# Fitting a minibinder to a bacterial four-helix bundle

The target, a bacterial four-helix bundle protein, presents a helical surface that mixes greasy side chains with small, polar and charged ones. The problem for this 71-residue minibinder is to cover the nonpolar patches without burying polar groups that lack partners. All structures here, and all verdicts on whether binding rises, falls or holds, come from computation rather than measurement.

Target sequence: MGKVFDIKDRTFQYALKAIEVYNKLQSQKNSAGWIIGKQYLRSATSIGANIQEAQSGESKADFIHKYSIAQKEARESLYWLNLLKASKILHNEDLEYLIKETNEIISVITKIIVNTKNGLKNGKKQ

Starting binder: DAERSRENARFLRSLMRILAPDDDDSPFDAEKDIEVIRKQRSEGHLENAEIALKLLKKSYPEAYERFMREQ

Structure prediction before any mutation:
Amino acid sequence: MGKVFDIKDRTFQYALKAIEVYNKLQSQKNSAGWIIGKQYLRSATSIGANIQEAQSGESKADFIHKYSIAQKEARESLYWLNLLKASKILHNEDLEYLIKETNEIISVITKIIVNTKNGLKNGKKQ
Amino acid sequence: DAERSRENARFLRSLMRILAPDDDDSPFDAEKDIEVIRKQRSEGHLENAEIALKLLKKSYPEAYERFMREQ
């Protein structure tokens, strides 16, 4: 069941799905949805951008820094998604999928940061 | 691999700029951001390019029309 995803591919696909949700919010006549959707989209796409940028980093410190930014953006993304849900601006399977996926992405990013700081499992590609 | 990651990052950053046309901190740059789309097409990432072009048409229709003329 399911595909083998690395975090780079996973957060890239997450960003594409966030764009789909943003487009749905833009088609609604609800200015709060437009504002919240824009904030969600910015944070959601930034997760993947920072993960991708980390791959070309010069040092272990730069890698951890980029992943720490991605972690912060993922937590912010979760906040916006929960706000869309709580305010009932959006309530569908796409929203539930993204909330679940964002939690999983946070968990994976956290583990990668911890493992990289420990220097034991990732091999430190510098 | 590192080059592929840099290209993916540039693509995601370009999508952010296209989607947020009024962002003063990271403004849309038609020459730079369109070239990112062209590179996706030339490398066979046609679905990515089509997603970006649909967004470009919606956010920056004049830039989209210029892109289409220059094909």
């Amino acid at each position: 069941m399911g595909k083998v995803f690395d975090i780079k591919d996973r957060t890239f696909q997450y960003a594409l799905k966030a764009i789909e949700v943003y487009n749905k919010l833009q088609s609604q006549k609800n200015s709060a949805g437009w504002i919240i959707g824009k904030q969600y989209l910015r944070s959601a796409t930034s997760i993947g951008a920072n993960i991708q940028e980390a791959q070309s980093g010069e040092s272990k410190a730069d890698f951890i820094h980029k992943y720490s930014i991605a972690q912060k953006e993922a937590r912010e993304s979760l906040y916006w998604l929960n706000l869309l849900k709580a305010s009932k601006i959006l309530h569908n399977e796409d929203l539930e999928y993204l909330i679940k996926e964002t939690n999983e992405i946070i968990s994976v990013i956290t583990k990668i940061i911890v493992n990289t700081k420990n220097g034991l499992k990732n091999g430190k590609k510098q | 691999d590192a080059e592929r990651s840099r290209e993916n990052a540039r693509f995601l950053r370009s999508l952010m700029r296209i989607l947020a046309p009024d962002d003063d901190d990271s403004p849309f740059d038609a020459e730079k951001d369109i070239e990112v789309i062209r590179k996706q097409r030339s490398e066979g990432h046609l679905e990515n390019a089509e997603i970006a072009l649909k967004l470009l048409k919606k956010s920056y229709p004049e830039a989209y029309e210029r892109f289409m003329r220059e094909q």

Residues written like F12 belong to the target; binder residues are given by position. Each mutant is built on, and compared with, the running best.

## 1. Positions 9 and 58

The mutations are A to V at position 9, in the first helix, and K to R at position 58, in the third. The alanine grazes target A49, Q52 and E53, and the lysine grazes Q26. Predicted binding is reduced, with no reliable placement of the binder. Such light contacts do not explain the loss.

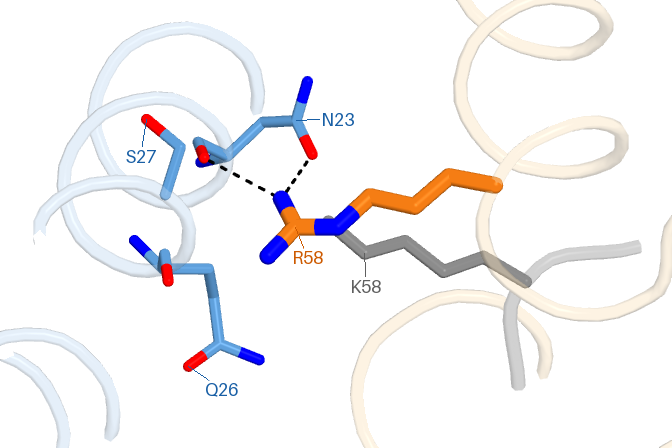
K to R at position 58 near N23, Q26 and S27, with the old side chain gray, the new one orange and target residues blue. Here and below, any dashes link polar atoms that lie close in one sampled model; the text goes by what most predictions agree on, which may be fewer bonds.

## 2. Positions 2, 12 and 16

This mutant changes the first helix: A to G at position 2, L to T at position 12 and M to Q at position 16. The alanine brushes target S56, the leucine lies against F12, G48 and A49, and the methionine covers T45 and S46. The combination is predicted to be severely damaging. No convincing complex emerges, perhaps because two hydrophobic contact residues turn polar.

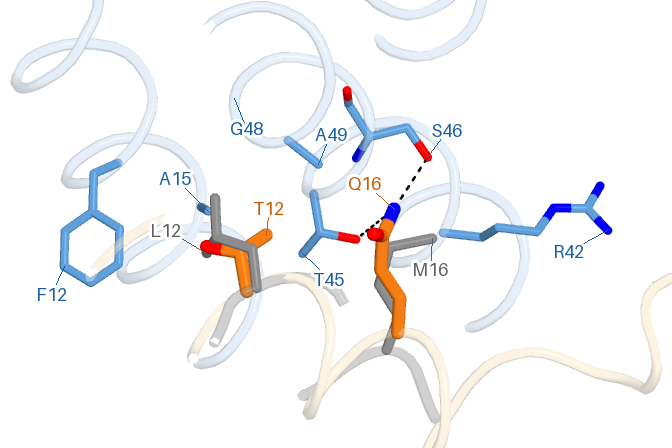
L to T at position 12 and M to Q at position 16, with target F12, T45, S46, G48 and A49.

## 3. Positions 5 and 58

S to A at position 5 accompanies K to N at position 58. The serine hydrogen-bonds to target Q52 and rests on Q55; the lysine skims Q26. Predicted binding is essentially unchanged, and the starting design stays the running best. Alanine keeps the Q55 contact and asparagine brushes N23 and Q26, so the serine's hydrogen bond appears dispensable.

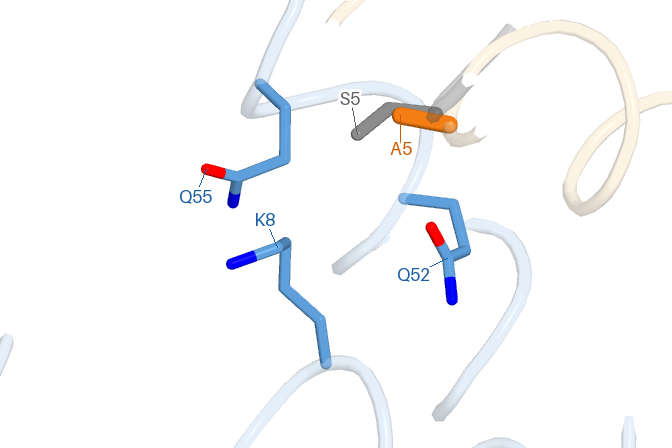
S to A at position 5, with target K8, Q52 and Q55.

## 4. Positions 8 and 59

Here the mutations are N to R at position 8, which sits against target F12 and Q52, and S to N at position 59, which has no lasting target contact. The pair is predicted to be advantageous and becomes the running best. Arginine keeps both contacts and adds a salt bridge to D9, while the lysine at position 58 gains a hydrogen bond to Q26. Either bond may help; position 59 still makes no steady contact.

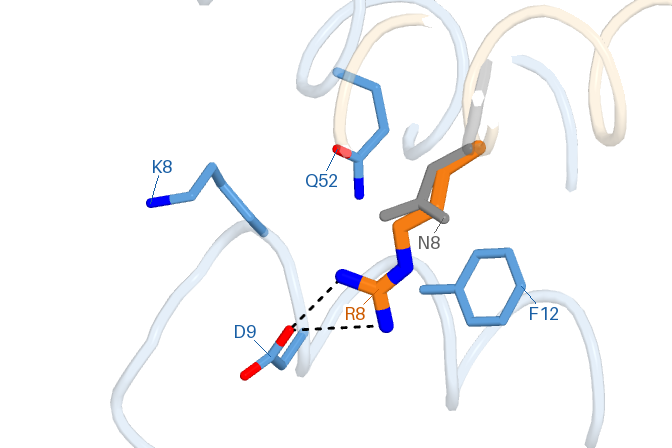
N to R at position 8, with target K8, D9, F12 and Q52.

## 5. Positions 4, 8 and 22

This mutant combines R to I at position 4, R to K at position 8 and D to I at position 22. The first arginine grazes target D9, the second forms the salt bridge to it, and the aspartate sits in a loop without steady target contact. Predicted binding is sharply reduced, and the docking becomes uncertain. Lysine preserves the charge at position 8, so charge there is apparently not enough to offset the other changes.

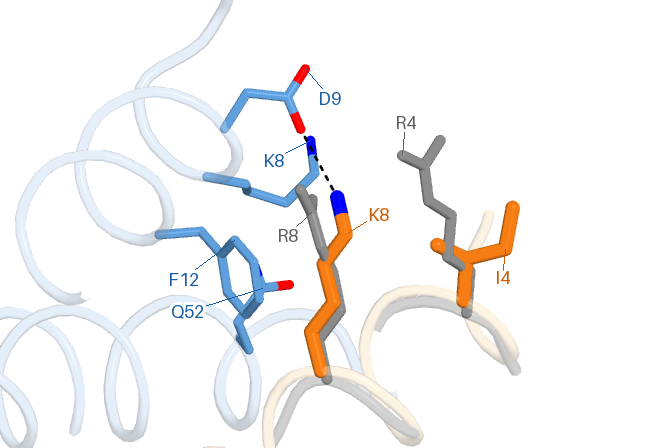
R to K at position 8 and R to I at position 4, with target K8, D9, F12 and Q52.

## 6. Positions 8 and 54

R to Q at position 8 replaces the residue touching target D9, F12 and Q52, while K to D at position 54 alters a third-helix residue with no persistent target contact. The predicted damage is large, leaving no dependable binding mode. The lost salt bridge could contribute, as could the charge reversal within the binder.

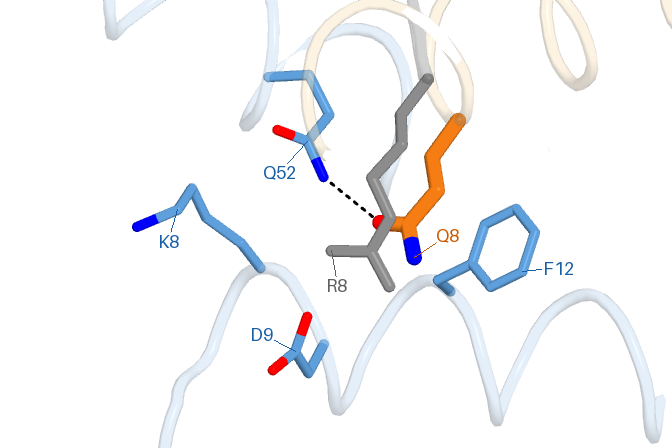
R to Q at position 8, with target K8, D9, F12 and Q52.

## 7. Positions 8, 19 and 51

The mutations are R to H at position 8, L to F at position 19 and I to T at position 51. The arginine pairs with target D9, the leucine meets Y22 and L41, and the isoleucine meets I19. Predicted binding is greatly reduced, without a credible complex. Phenylalanine may crowd its site and threonine may cover I19 poorly, but neither is tested alone.

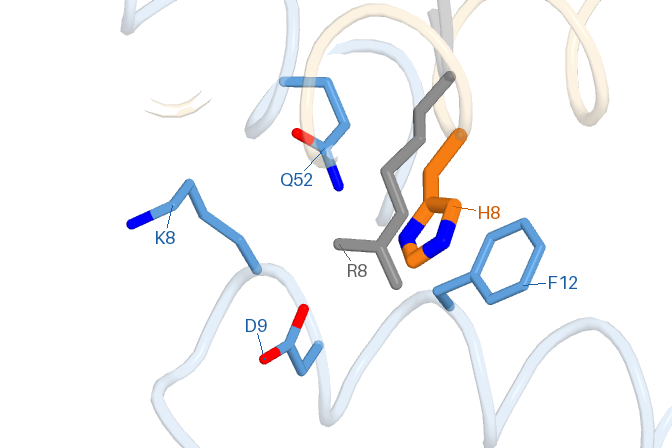
R to H at position 8, with target K8, D9, F12 and Q52.

## 8. Positions 12 and 13

L to M at position 12 comes with R to L at position 13. The leucine sits on target F12, G48 and A49; the arginine lies over A49 and forms a salt bridge with E53, though close to the like-charged K66. The mutant is predicted to be highly damaging and finds no clear placement. Losing the E53 pairing plausibly outweighs any relief from repulsion, although methionine may also fit badly.

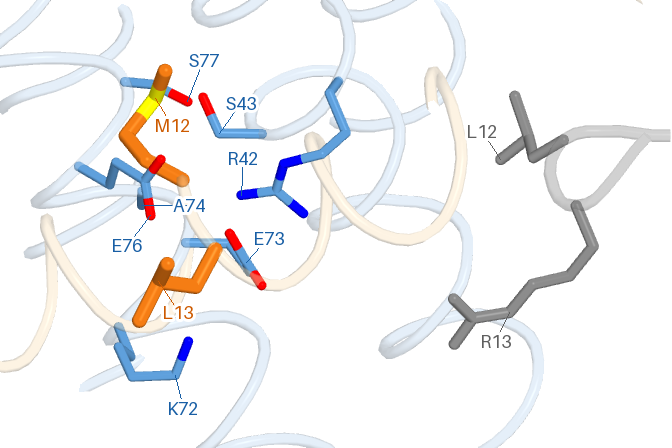
L to M at position 12 and R to L at position 13, overlaid on the earlier design's pose, with target R42, S43, E73 and E76.

## 9. Positions 4, 8 and 16

This mutant has R to H at position 4, R to N at position 8 and M to H at position 16. Both arginines approach target D9, the second as a salt bridge, and the methionine covers T45 and S46. Predicted binding is much reduced, and no trustworthy complex forms. The starting design already docks with asparagine at position 8, which points suspicion toward the histidines.

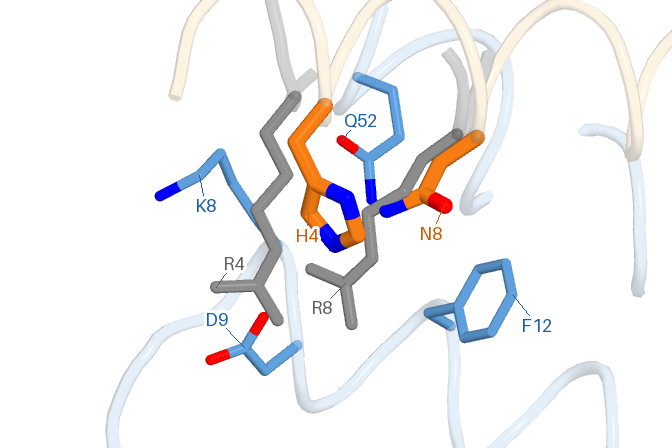
R to N at position 8 and R to H at position 4, with target K8, D9, F12 and Q52.

## 10. Positions 19, 20 and 48

L to A at position 19 and A to L at position 20 move a leucine from the first helix into the following loop, alongside N to Q at position 48. The old leucine contacts target Y22 and L41, the alanine contacts R42, and the asparagine skims F12 and L16. Predicted binding is greatly improved, making this the running best.

The new leucine nestles among Y22, K38, L41 and R42, position 19 makes a backbone hydrogen bond to Y22, and the glutamine settles against F12. Position 15 gains contact with I19, position 16 shifts from T45 and S46 to R42, and position 58 loses its bond to Q26. The leucine probably suits this patch because an aromatic ring and the hydrocarbon stems of lysine and arginine offer nonpolar surface, but the three mutations share the credit.

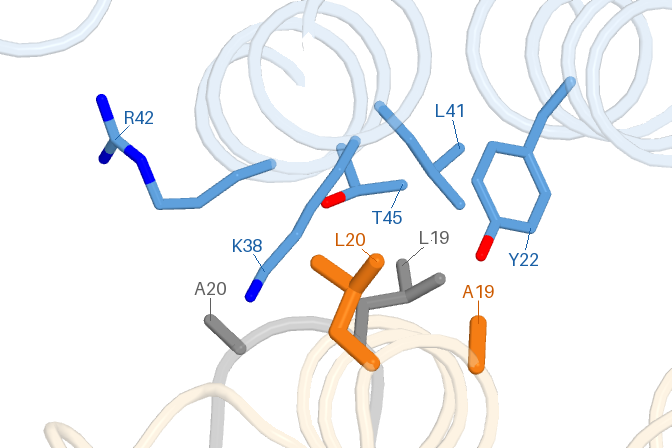
L to A at position 19 and A to L at position 20, with target Y22, K38, L41 and R42.

## 11. Positions 8 and 12

R to L at position 8 joins L to I at position 12. Both old residues touch target F12; the arginine also reaches D9 and Q52, and the leucine G48 and A49. This pair is predicted to be very damaging. Local packing survives, and positions 12 and 16 pick up T45, but the D9 salt bridge, the backbone bond to Y22 and the contacts of positions 16 and 20 with R42 disappear. Isoleucine's branching close to the backbone may shift the helix, disturbing its far end.

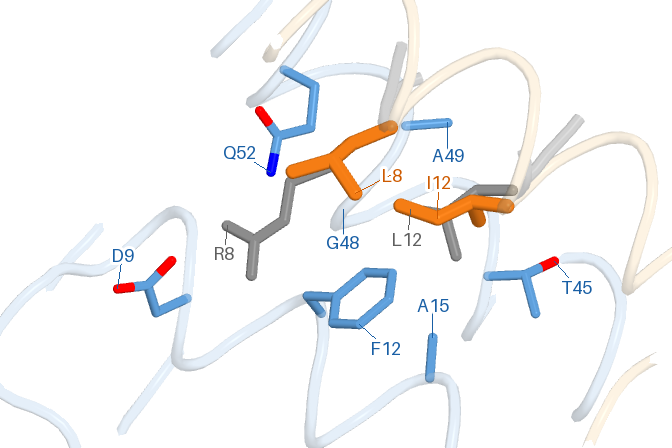
L to I at position 12 and R to L at position 8, with target D9, F12, T45, G48, A49 and Q52.

## 12. Positions 8 and 9

The mutations are R to M at position 8, the partner of target D9, and A to Y at position 9, which now rests against E53. Predicted binding is heavily reduced, with the binder's location unresolved. Tyrosine may be too large here, consistent with the earlier loss in the valine mutant.

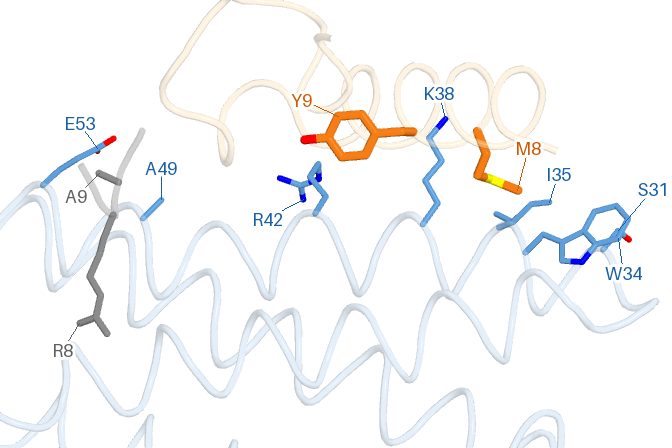
R to M at position 8 and A to Y at position 9, overlaid on the earlier design's pose, with target W34, R42, A49 and E53.

## 13. Positions 12, 13 and 58

This mutant carries L to M at position 12, R to G at position 13 and K to L at position 58. The leucine covers target F12, G48 and A49, the arginine engages A49 and E53, and the lysine brushes Q26. The set is predicted to be strongly damaging and yields no reliable complex. Glycine removes the salt bridge and may also loosen the helix.

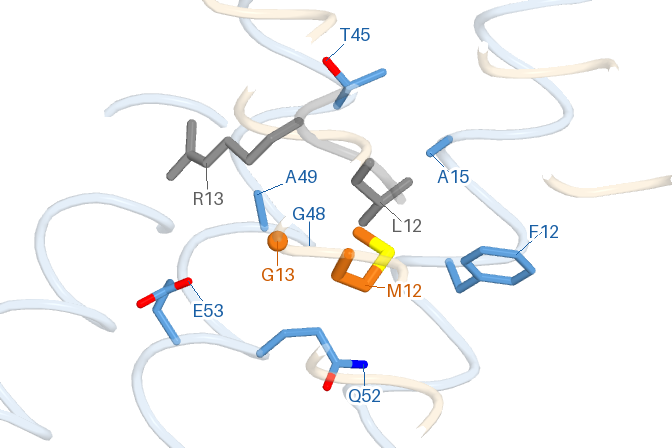
L to M at position 12 and R to G at position 13, with target F12, G48, A49 and E53.

## 14. Positions 8 and 16

R to N at position 8 is paired with M to A at position 16. The arginine touches target D9, F12 and Q52, and the methionine leans on R42. Predicted binding is improved, and this mutant becomes the running best. Asparagine retains F12 and Q52, while alanine only grazes T45. The D9 salt bridge is thus dispensable in this setting. A smaller residue at position 16 may let the helix seat better, though the contacts alone do not explain the gain.

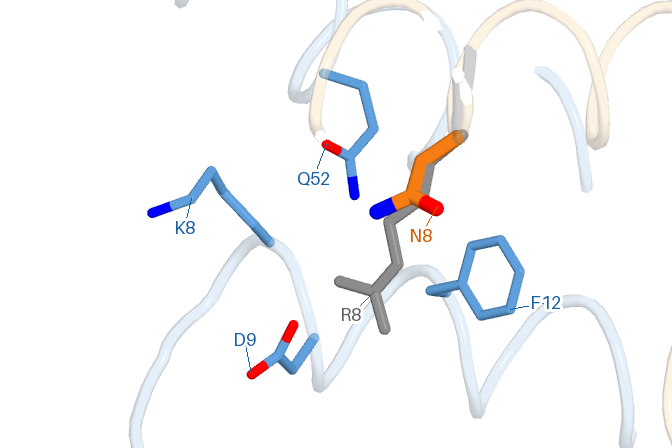
R to N at position 8, with target K8, D9, F12 and Q52.

## 15. Positions 15 and 66

L to A at position 15 shortens a side chain lying on target I19, and R to K at position 66 changes a fourth-helix residue lacking steady target contact. The result is predicted to be damaging. Alanine hardly reaches I19, and position 66 remains uninvolved. Positions 11 and 51 gain L16 and position 12 gains A15, but these apparently cannot replace the leucine's hydrophobic cover.

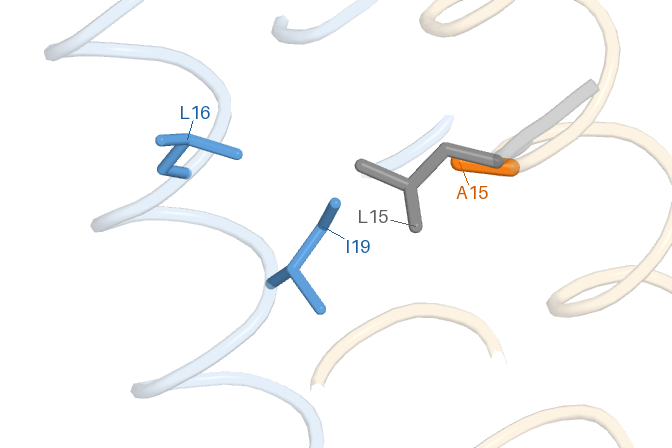
L to A at position 15, with target L16 and I19.

## 16. Positions 13 and 16

The mutations are R to H at position 13, which contacts target A49 and E53, and A to D at position 16, which skims T45. Predicted binding is drastically reduced, and no docking is convincing. Histidine is shorter and mostly neutral, so probably a poor partner for E53, while aspartate may bury an unpaired charge.

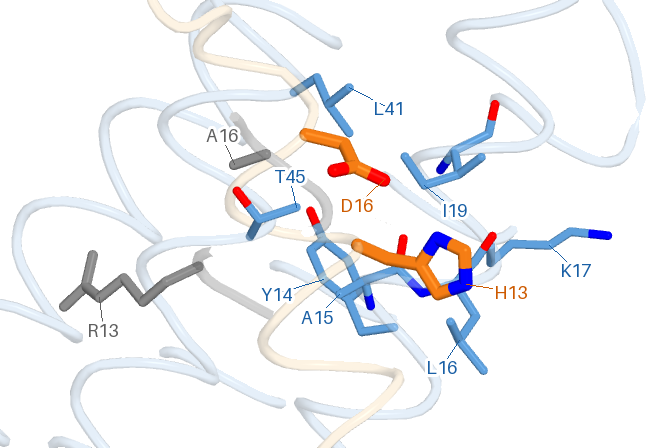
R to H at position 13 and A to D at position 16, overlaid on the earlier design's pose, with target L16, I19, L41 and T45.

## 17. Positions 6, 15 and 16

This mutant combines R to K at position 6, L to R at position 15 and A to K at position 16. The old residues respectively graze target S56, cover I19 and graze T45. These mutations are predicted to be badly damaging, leaving no dependable placement. Putting charges against a largely nonpolar surface is a likely cause.

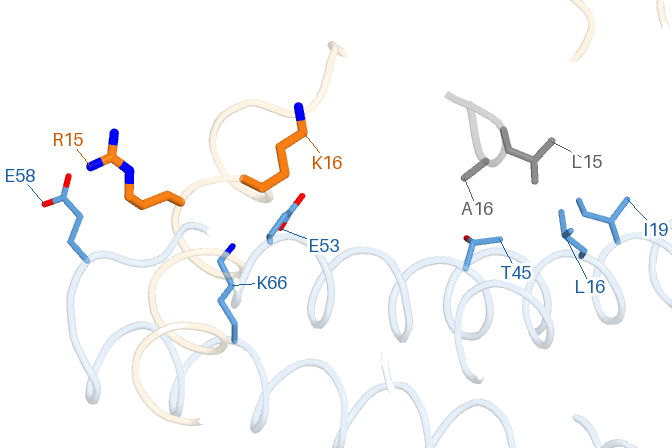
L to R at position 15 and A to K at position 16, overlaid on the earlier design's pose, with target L16, I19 and T45.

## What this target wants

The best design is mutant 14, with a confidently modelled interface and predicted binding far above the start. It carries A at positions 16 and 19, L at 20, Q at 48 and N at 59, with position 8 back to its original N.

Final binder: DAERSRENARFLRSLARIALPDDDDSPFDAEKDIEVIRKQRSEGHLEQAEIALKLLKKNYPEAYERFMREQ

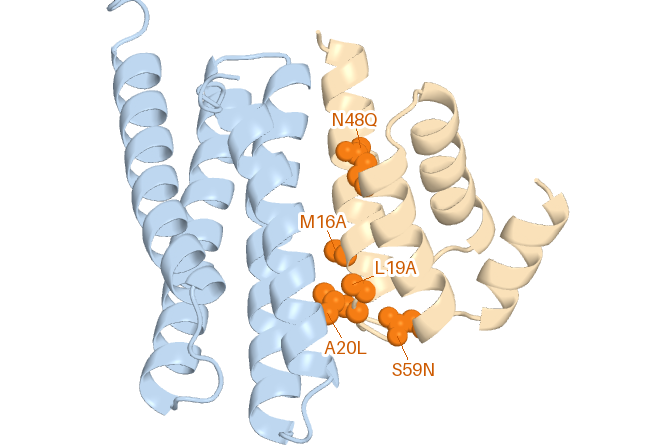
The final complex, with the target pale blue, the binder pale orange and side chains that differ from the start as orange spheres.

Every mutant changes several residues, so individual preferences remain inferences. The predictions favor hydrophobic cover along the site: phenylalanine at position 11 and leucine at 12 against target F12, leucines at 15 and 55 and isoleucine at 51 against I19, and leucine at 20 among Y22, K38, L41 and R42. Alanine at 19 accompanies a backbone bond to Y22, and glutamine at 48 lies against F12 and L16.

They also favor arginine at position 13 for E53, and alanines at 9 and 16. The hydrogen bond from position 5 and a salt bridge from position 8 appear optional. The changes to avoid, judging by the mutants predicted to lose binding, are replacing positions 12 or 13, even conservatively, enlarging position 9, shortening or charging position 15, and placing polar or charged side chains at position 16.